Scientist: The target is the GW dipeptide domain-containing protein from Latilactobacillus sakei.

Target sequence: MNETVTQRQNVSLKGHVNGGQSMYWLESKGLVNSGSMTIQLSNKKVTVTQWIKTSLNKEYYLATVDGKAIAWVPKDSFEKNELVVTQKDINLSGTITNGKATYWLTNVGMVSAH

Starting minibinder: MSEEEEEELDKAYDYFEEELKKRGLSGEISPEVREEGRKIAKEYKKKNNIKSFDGSFLYILLLNRYREALKERKQ

Predicted complex (target, then binder):
Amino acid sequence: MNETVTQRQNVSLKGHVNGGQSMYWLESKGLVNSGSMTIQLSNKKVTVTQWIKTSLNKEYYLATVDGKAIAWVPKDSFEKNELVVTQKDINLSGTITNGKATYWLTNVGMVSAH
Amino acid sequence: MSEEEEEELDKAYDYFEEELKKRGLSGEISPEVREEGRKIAKEYKKKNNIKSFDGSFLYILLLNRYREALKERKQ
């Protein structure tokens, strides 16, 4: 029985993967082990375009390299590049969402409506 | 990828697919396809002095393309 997708979102992250974990293909029946390991991408600049959560409550990112989708990697194998966002003249109130609020609070203060 | 890198990958894939056929390994991605595929990618990179891709990454790109080709044949 394959691990199946229960949630899926588009994202846009840049960073690198570290080694030691399997990478996966996503098929209609769920995740399938590609037979390749994250160490094989460890020296590549990775852009993540999608996020999923699975039937085992695990999270994966779709790793792309040079515009090509390569494989799904465990979220904890991915290390984001630091993002610095400068916002000026914003006095807003807002809500914290998963992961995004930390960036905005660090760089621009409170984010309204989101 | 650059246009040159895409052409380089296209040629590598043609070799990869043909070598698998010569070794009797067409069809599903079995452990044998994976093992021979790694050897084929390494051989191709060495013979052709490929610098654009390291051997393990070249294999991943070729295997991914092979998988997509198999899916298209089932249509």

Colleague: Every structure and outcome here comes from computational prediction, not from an assay.

Scientist: True or false: a binder with R34→M, I60→Q and R67→M would outperform the starting design.

Colleague: False, it is predicted to underperform badly. Originally, R34 in helix 2 hydrogen-bonds to the backbone of target S34. In helix 3, I60 rests against target S36 and Q40, while R67 lies against target W25 and forms a salt bridge with E27. The variant has no reliable pose. Methionine cannot replace either arginine's polar bonding, but no single mutation can be blamed.

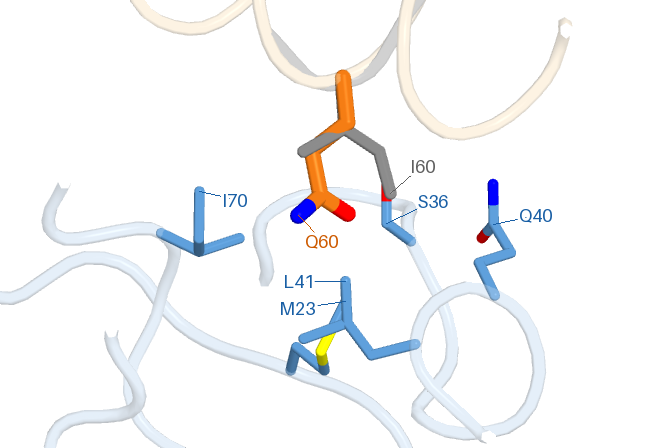
I60→Q overlaid on the earlier pose near target M23, S36, Q40, L41 and I70, with the old side chain gray, the new one orange and target residues blue. Throughout, dashed lines are the polar contacts of just the one model drawn; a bond that most other predictions lack is treated as absent in the text.

Scientist: Is I29→Y with F57→Q and R67→V an improvement or a regression?

Colleague: A large predicted regression. The binder's loop residue I29 normally touches target W25, and F57 in helix 3 nestles among target L41, K44, V65 and I70. The model cannot place this variant with confidence. Losing both the aromatic ring and R67's salt bridge could explain that, though the effects are entangled. The starting design remains the current lead.

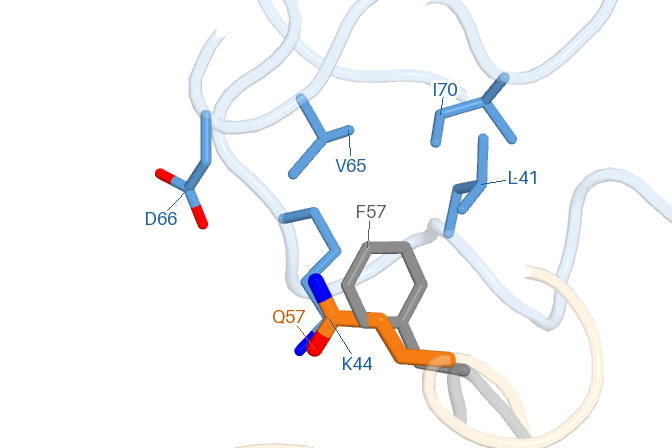
F57→Q overlaid on the earlier pose near target L41, K44, V65, D66 and I70.

Scientist: Is S56→N likely to make the binder stickier?

Colleague: No, it is predicted to be far less sticky. Binder S56, in helix 3, sits against target Q40. With asparagine, no dependable complex emerges, so there are no new contacts to explain such a large effect.

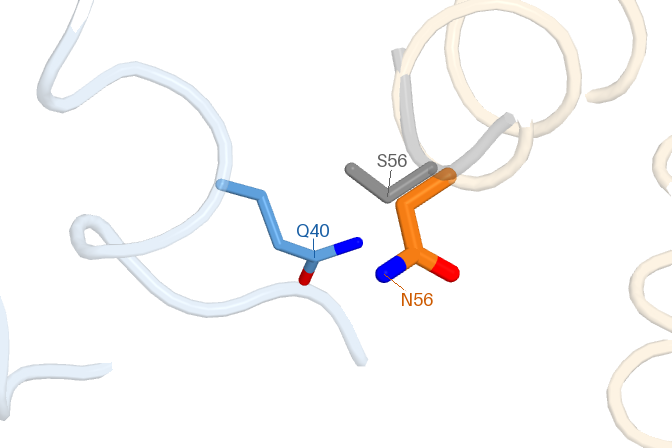
S56→N overlaid on the earlier pose beside target Q40.

Scientist: What would you expect I29→L to do to binding strength?

Colleague: Probably weaken it. Either residue in this binder loop touches target W25, so the contacts don't explain the drop. Isoleucine branches closer to the backbone, which might suit the loop or the tryptophan ring better.

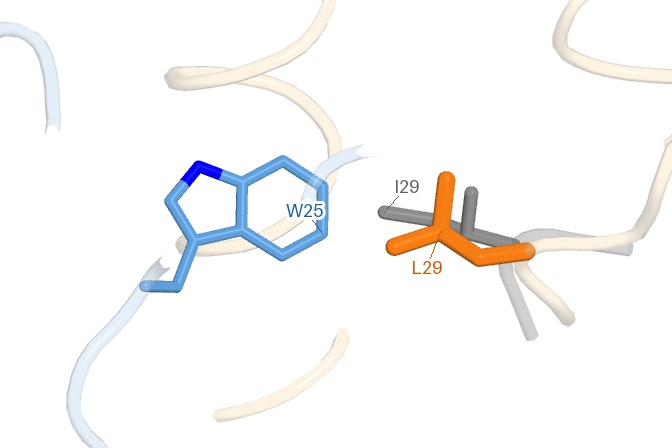
I29→L beside target W25.

Scientist: True or false: S56→D would beat the current lead.

Colleague: False, the two are predicted to roughly tie, so serine stays. Aspartate rests against target Q40 just as serine does. It is about as large as asparagine, so bulk alone is unlikely to explain that earlier result.

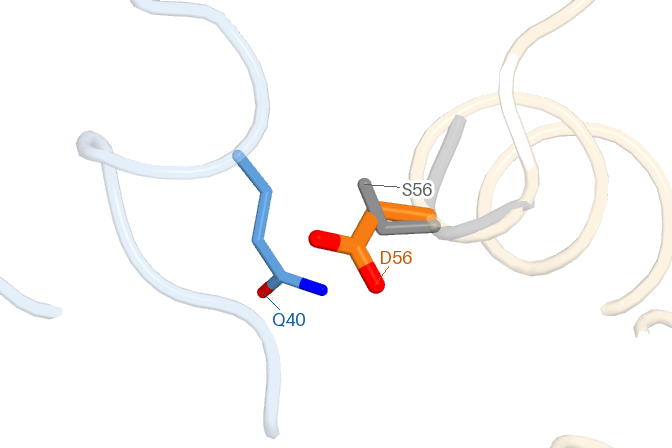
S56→D beside target Q40.

Scientist: For binding, are F57→Y, N64→E and R65→Q together a step forward or back?

Colleague: A long step back in the predictions. All lie in binder helix 3. N64 originally hydrogen-bonds to target W25 and the backbone of I70, while R65 sits near the like-charged target K68. The variant's placement is uncertain. Glutamine would remove that repulsion, but glutamate cannot donate hydrogen bonds as asparagine does, and tyrosine brings a hydroxyl to a largely nonpolar patch. Their shares of the loss are unclear.

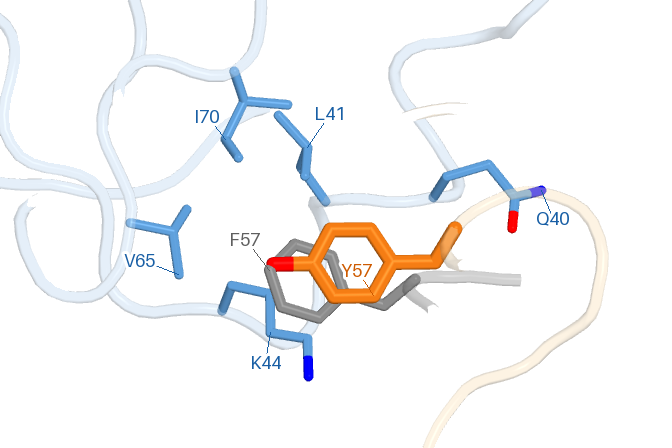
F57→Y with target Q40, L41, K44, V65 and I70.

Scientist: Would F57→Y alone make the binder hold on more tightly?

Colleague: No, the predicted hold is much weaker. Tyrosine keeps target L41 and K44 but loses V65 and I70. Binder R34 gains a hydrogen bond to the backbone of target N33, apparently without compensating. I infer that this hydrophobic patch is a poor home for a hydroxyl.

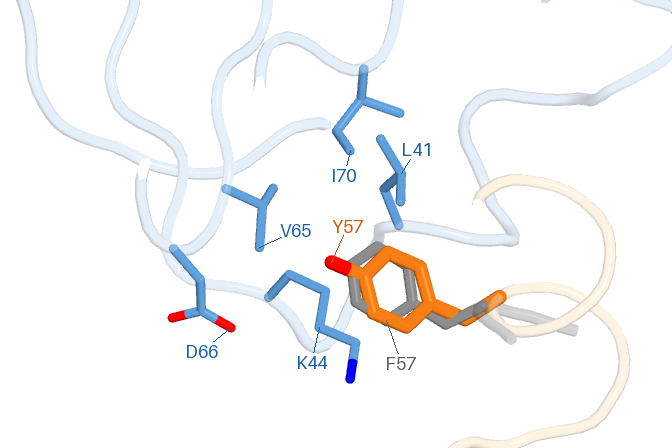
F57→Y near target L41, K44, V65, D66 and I70.

Scientist: What effect would you expect from R67→H?

Colleague: Probably stronger binding, and it becomes the current lead. Histidine still lies against target W25 and E27, with a hydrogen bond to E27 replacing the salt bridge. Elsewhere, binder S56 loses touch with target Q40. A compact ring may suit the neighboring tryptophan while still offering the glutamate a partner.

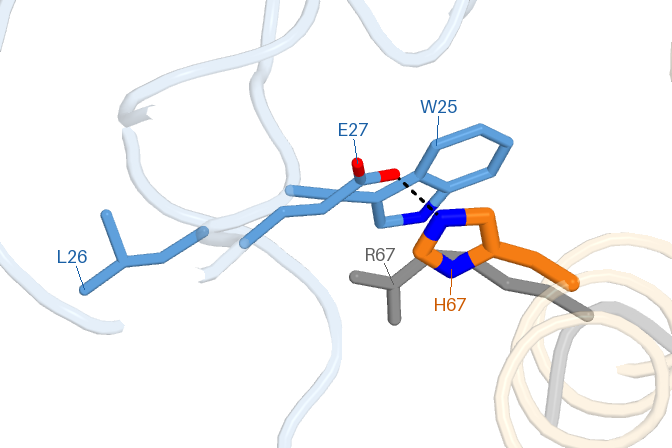
R67→H near target W25, L26 and E27.

Scientist: True or false: adding K71→Q would outperform the current lead.

Colleague: True, it is predicted to bind better, so it joins H67 in the current lead. Binder K71, further along helix 3, only grazes target L26, whereas glutamine settles against E27. Its shorter, neutral side chain may fit this target loop better, even though lysine's charge looks like the natural match.

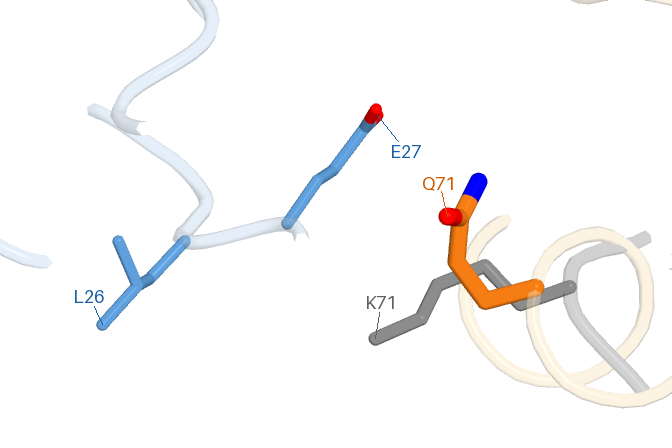
K71→Q near target L26 and E27.

Scientist: Is R34→K with F57→Y and L63→F an improvement or a regression?

Colleague: A predicted regression. Binder K34 trades arginine's hydrogen bond for one to the backbone of target N33, and touches G35. Y57 reaches all of phenylalanine's partners this time. In helix 3, L63 sat against target W25, but F63 hardly reaches it. Binder S56 regains target Q40, while binder M1 loses its backbone hydrogen bond to target D66. Tyrosine is suspect given its earlier showing, but it isn't isolated here.

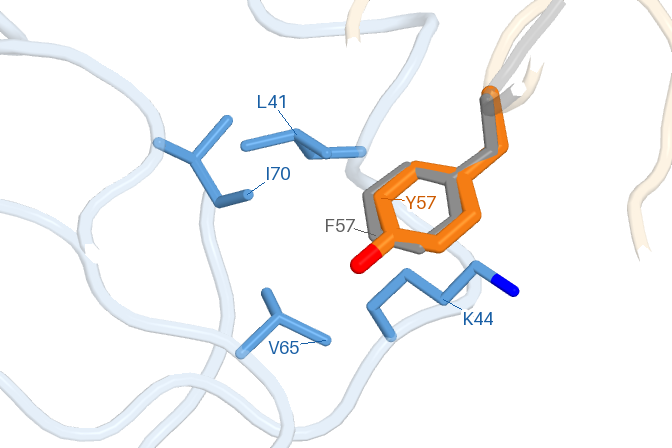
F57→Y among target L41, K44, V65 and I70.

Scientist: Is H67→K likely to make the binder stickier?

Colleague: No, likely much less sticky, with no trustworthy pose predicted. Lysine could in principle pair with target E27, but it lacks the flat group that both histidine and arginine can present to target W25. That suggests positive charge alone is not enough here.

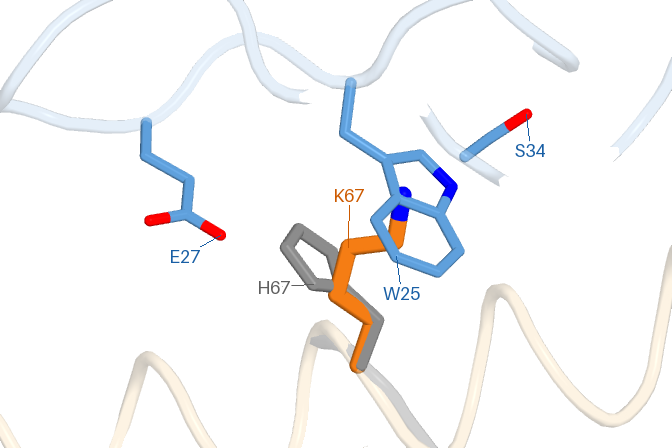
H67→K overlaid on the earlier pose near target W25, E27 and S34.

Scientist: What should E5→K, R34→K and L63→M together do to binding?

Colleague: Probably strengthen it, and all are carried into the current lead. Binder E5, in helix 1, has no steady contact, while K5 just brushes the oppositely charged target D66. K34 hydrogen-bonds to the backbone of target N33 instead of S34, and rests against S34 and G35. M63 keeps leucine's contact with target W25.

Elsewhere, binder R38 gains a hydrogen bond to the backbone of target G35, binder S56 returns to target Q40, and binder R65 no longer sits close to target K68. Better charge matching and loop contact are plausible reasons, but no one mutation can take the credit.

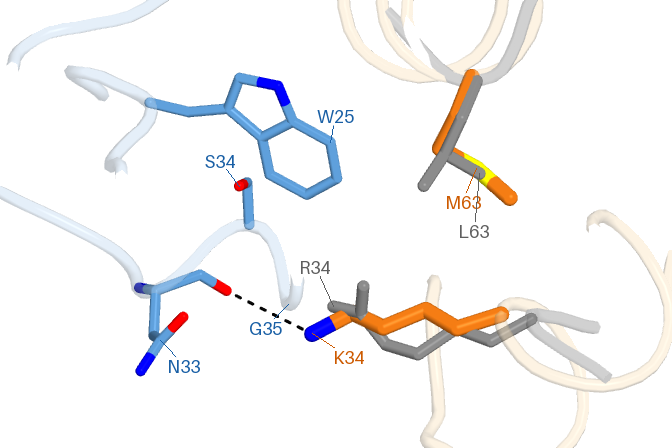
R34→K and L63→M near target W25, N33, S34 and G35.

Scientist: True or false: reverting with M63→L would beat the current lead.

Colleague: False, the prediction is about a tie, so methionine stays. Both side chains lie against target W25. Binder K34 and R38 lose their hydrogen bonds to the target backbone, and K34 loses contact with target S34, at no clear cost. Neither methionine nor those bonds seem essential to the previous gain.

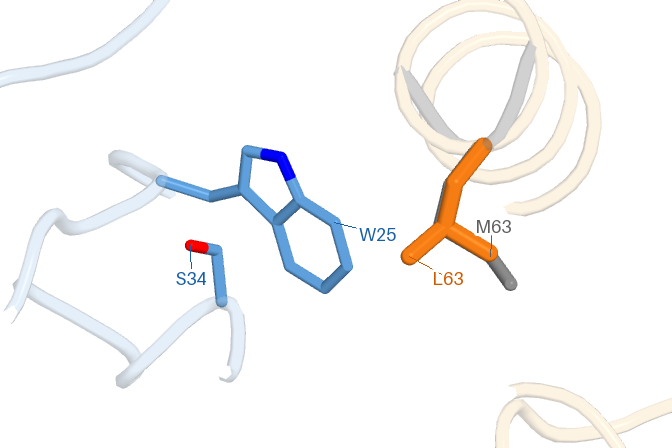
M63→L near target W25 and S34.

Scientist: Is M1→K a gain or a loss for binding?

Colleague: A large predicted loss. M1, in the binder's opening loop, makes a backbone-to-backbone hydrogen bond with target D66 and leans on D66 and K68. The variant finds no convincing pose. Lysine could keep the backbone bond in principle, so the side chain is the likely issue, perhaps through repulsion from target K68.

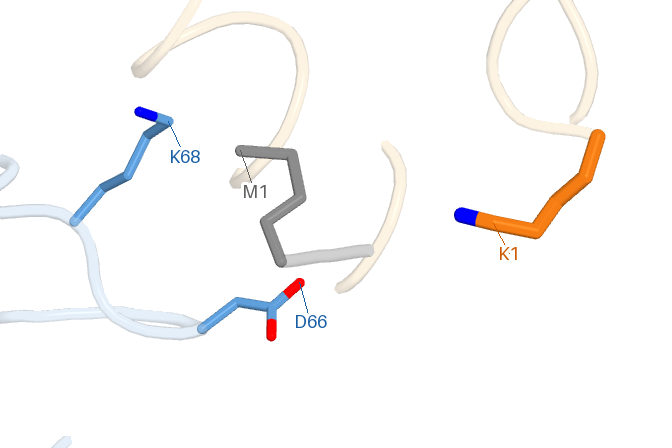
M1→K overlaid on the earlier pose near target D66 and K68.

Scientist: Would K34→E make the binder grip better?

Colleague: No, its predicted grip is far weaker. Glutamate loses the hydrogen bond to target N33 and only skims S34 and G35. Binder R38 also loses its bond to target G35, and binder S56 leaves target Q40. This loop probably presents backbone carbonyl oxygens, which welcome lysine or arginine but repel a carboxylate.

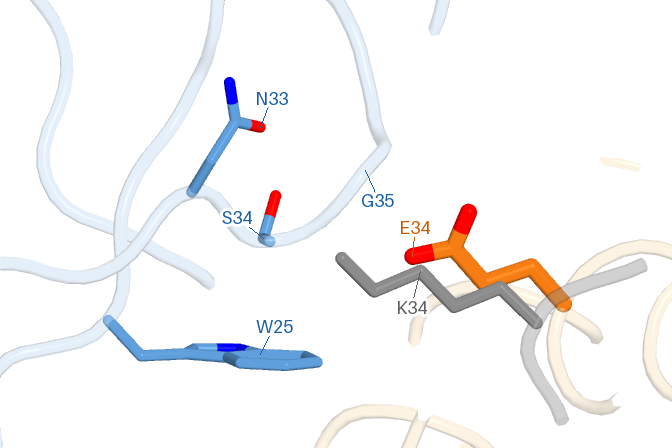
K34→E near target W25, N33, S34 and G35.

Scientist: What would you expect L61→W to do?

Colleague: Probably weaken binding greatly. Binder L61, in helix 3, makes only glancing contact with target K68 and I70, and with tryptophan the model settles on no clear arrangement. The large ring may crowd the interface or disturb the binder's own helices.

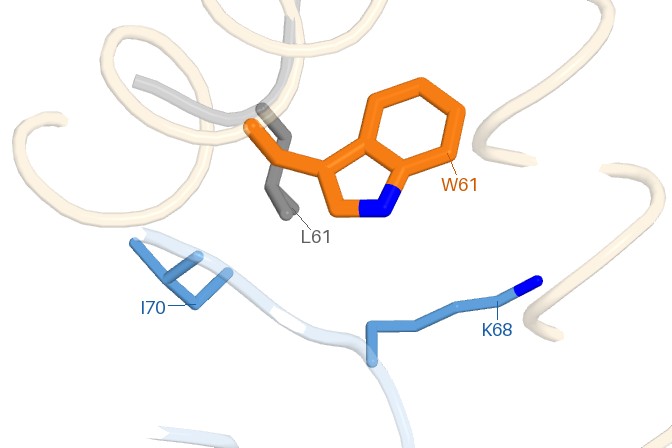
L61→W near target K68 and I70.

Scientist: Which design comes out best overall?

Colleague: The one carrying E5→K, R34→K, L63→M, R67→H and K71→Q. It is predicted to bind far better than the start, with a confidently modelled interface.

Final sequence: MSEEKEEELDKAYDYFEEELKKRGLSGEISPEVKEEGRKIAKEYKKKNNIKSFDGSFLYILLMNRYHEALQERKQ

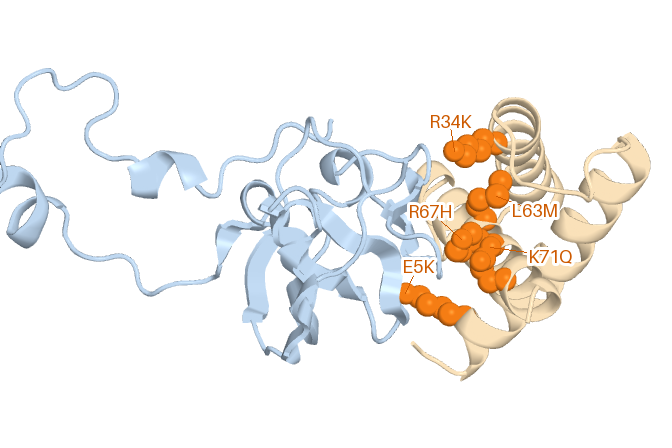
The whole final complex, with the target pale blue, the binder pale orange and side chains that differ from the start as orange spheres.

Scientist: So what does this target want from a binder?

Colleague: The predictions favor phenylalanine at binder position 57, against target L41, K44, V65 and I70. Around target W25, they favor isoleucine at 29 and methionine or leucine at 63. Target E27 is best served by histidine at 67 and glutamine at 71, both hydrogen-bonding to it in the final model. Position 34 suits a positive hydrogen-bond donor facing the target backbone from N33 to G35, position 1 suits methionine, and 56 accepts serine or aspartate.

Other binder contacts persist without being tested singly: I60 against target S36 and Q40, N64 bonding to target W25 and I70, and salt bridges from E6 to target K68 and from D54 to target K44.

The predictions argue strongly against tyrosine at 57, asparagine at 56, glutamate at 34, tryptophan at 61 and lysine at 1 or 67, and less strongly against leucine at 29.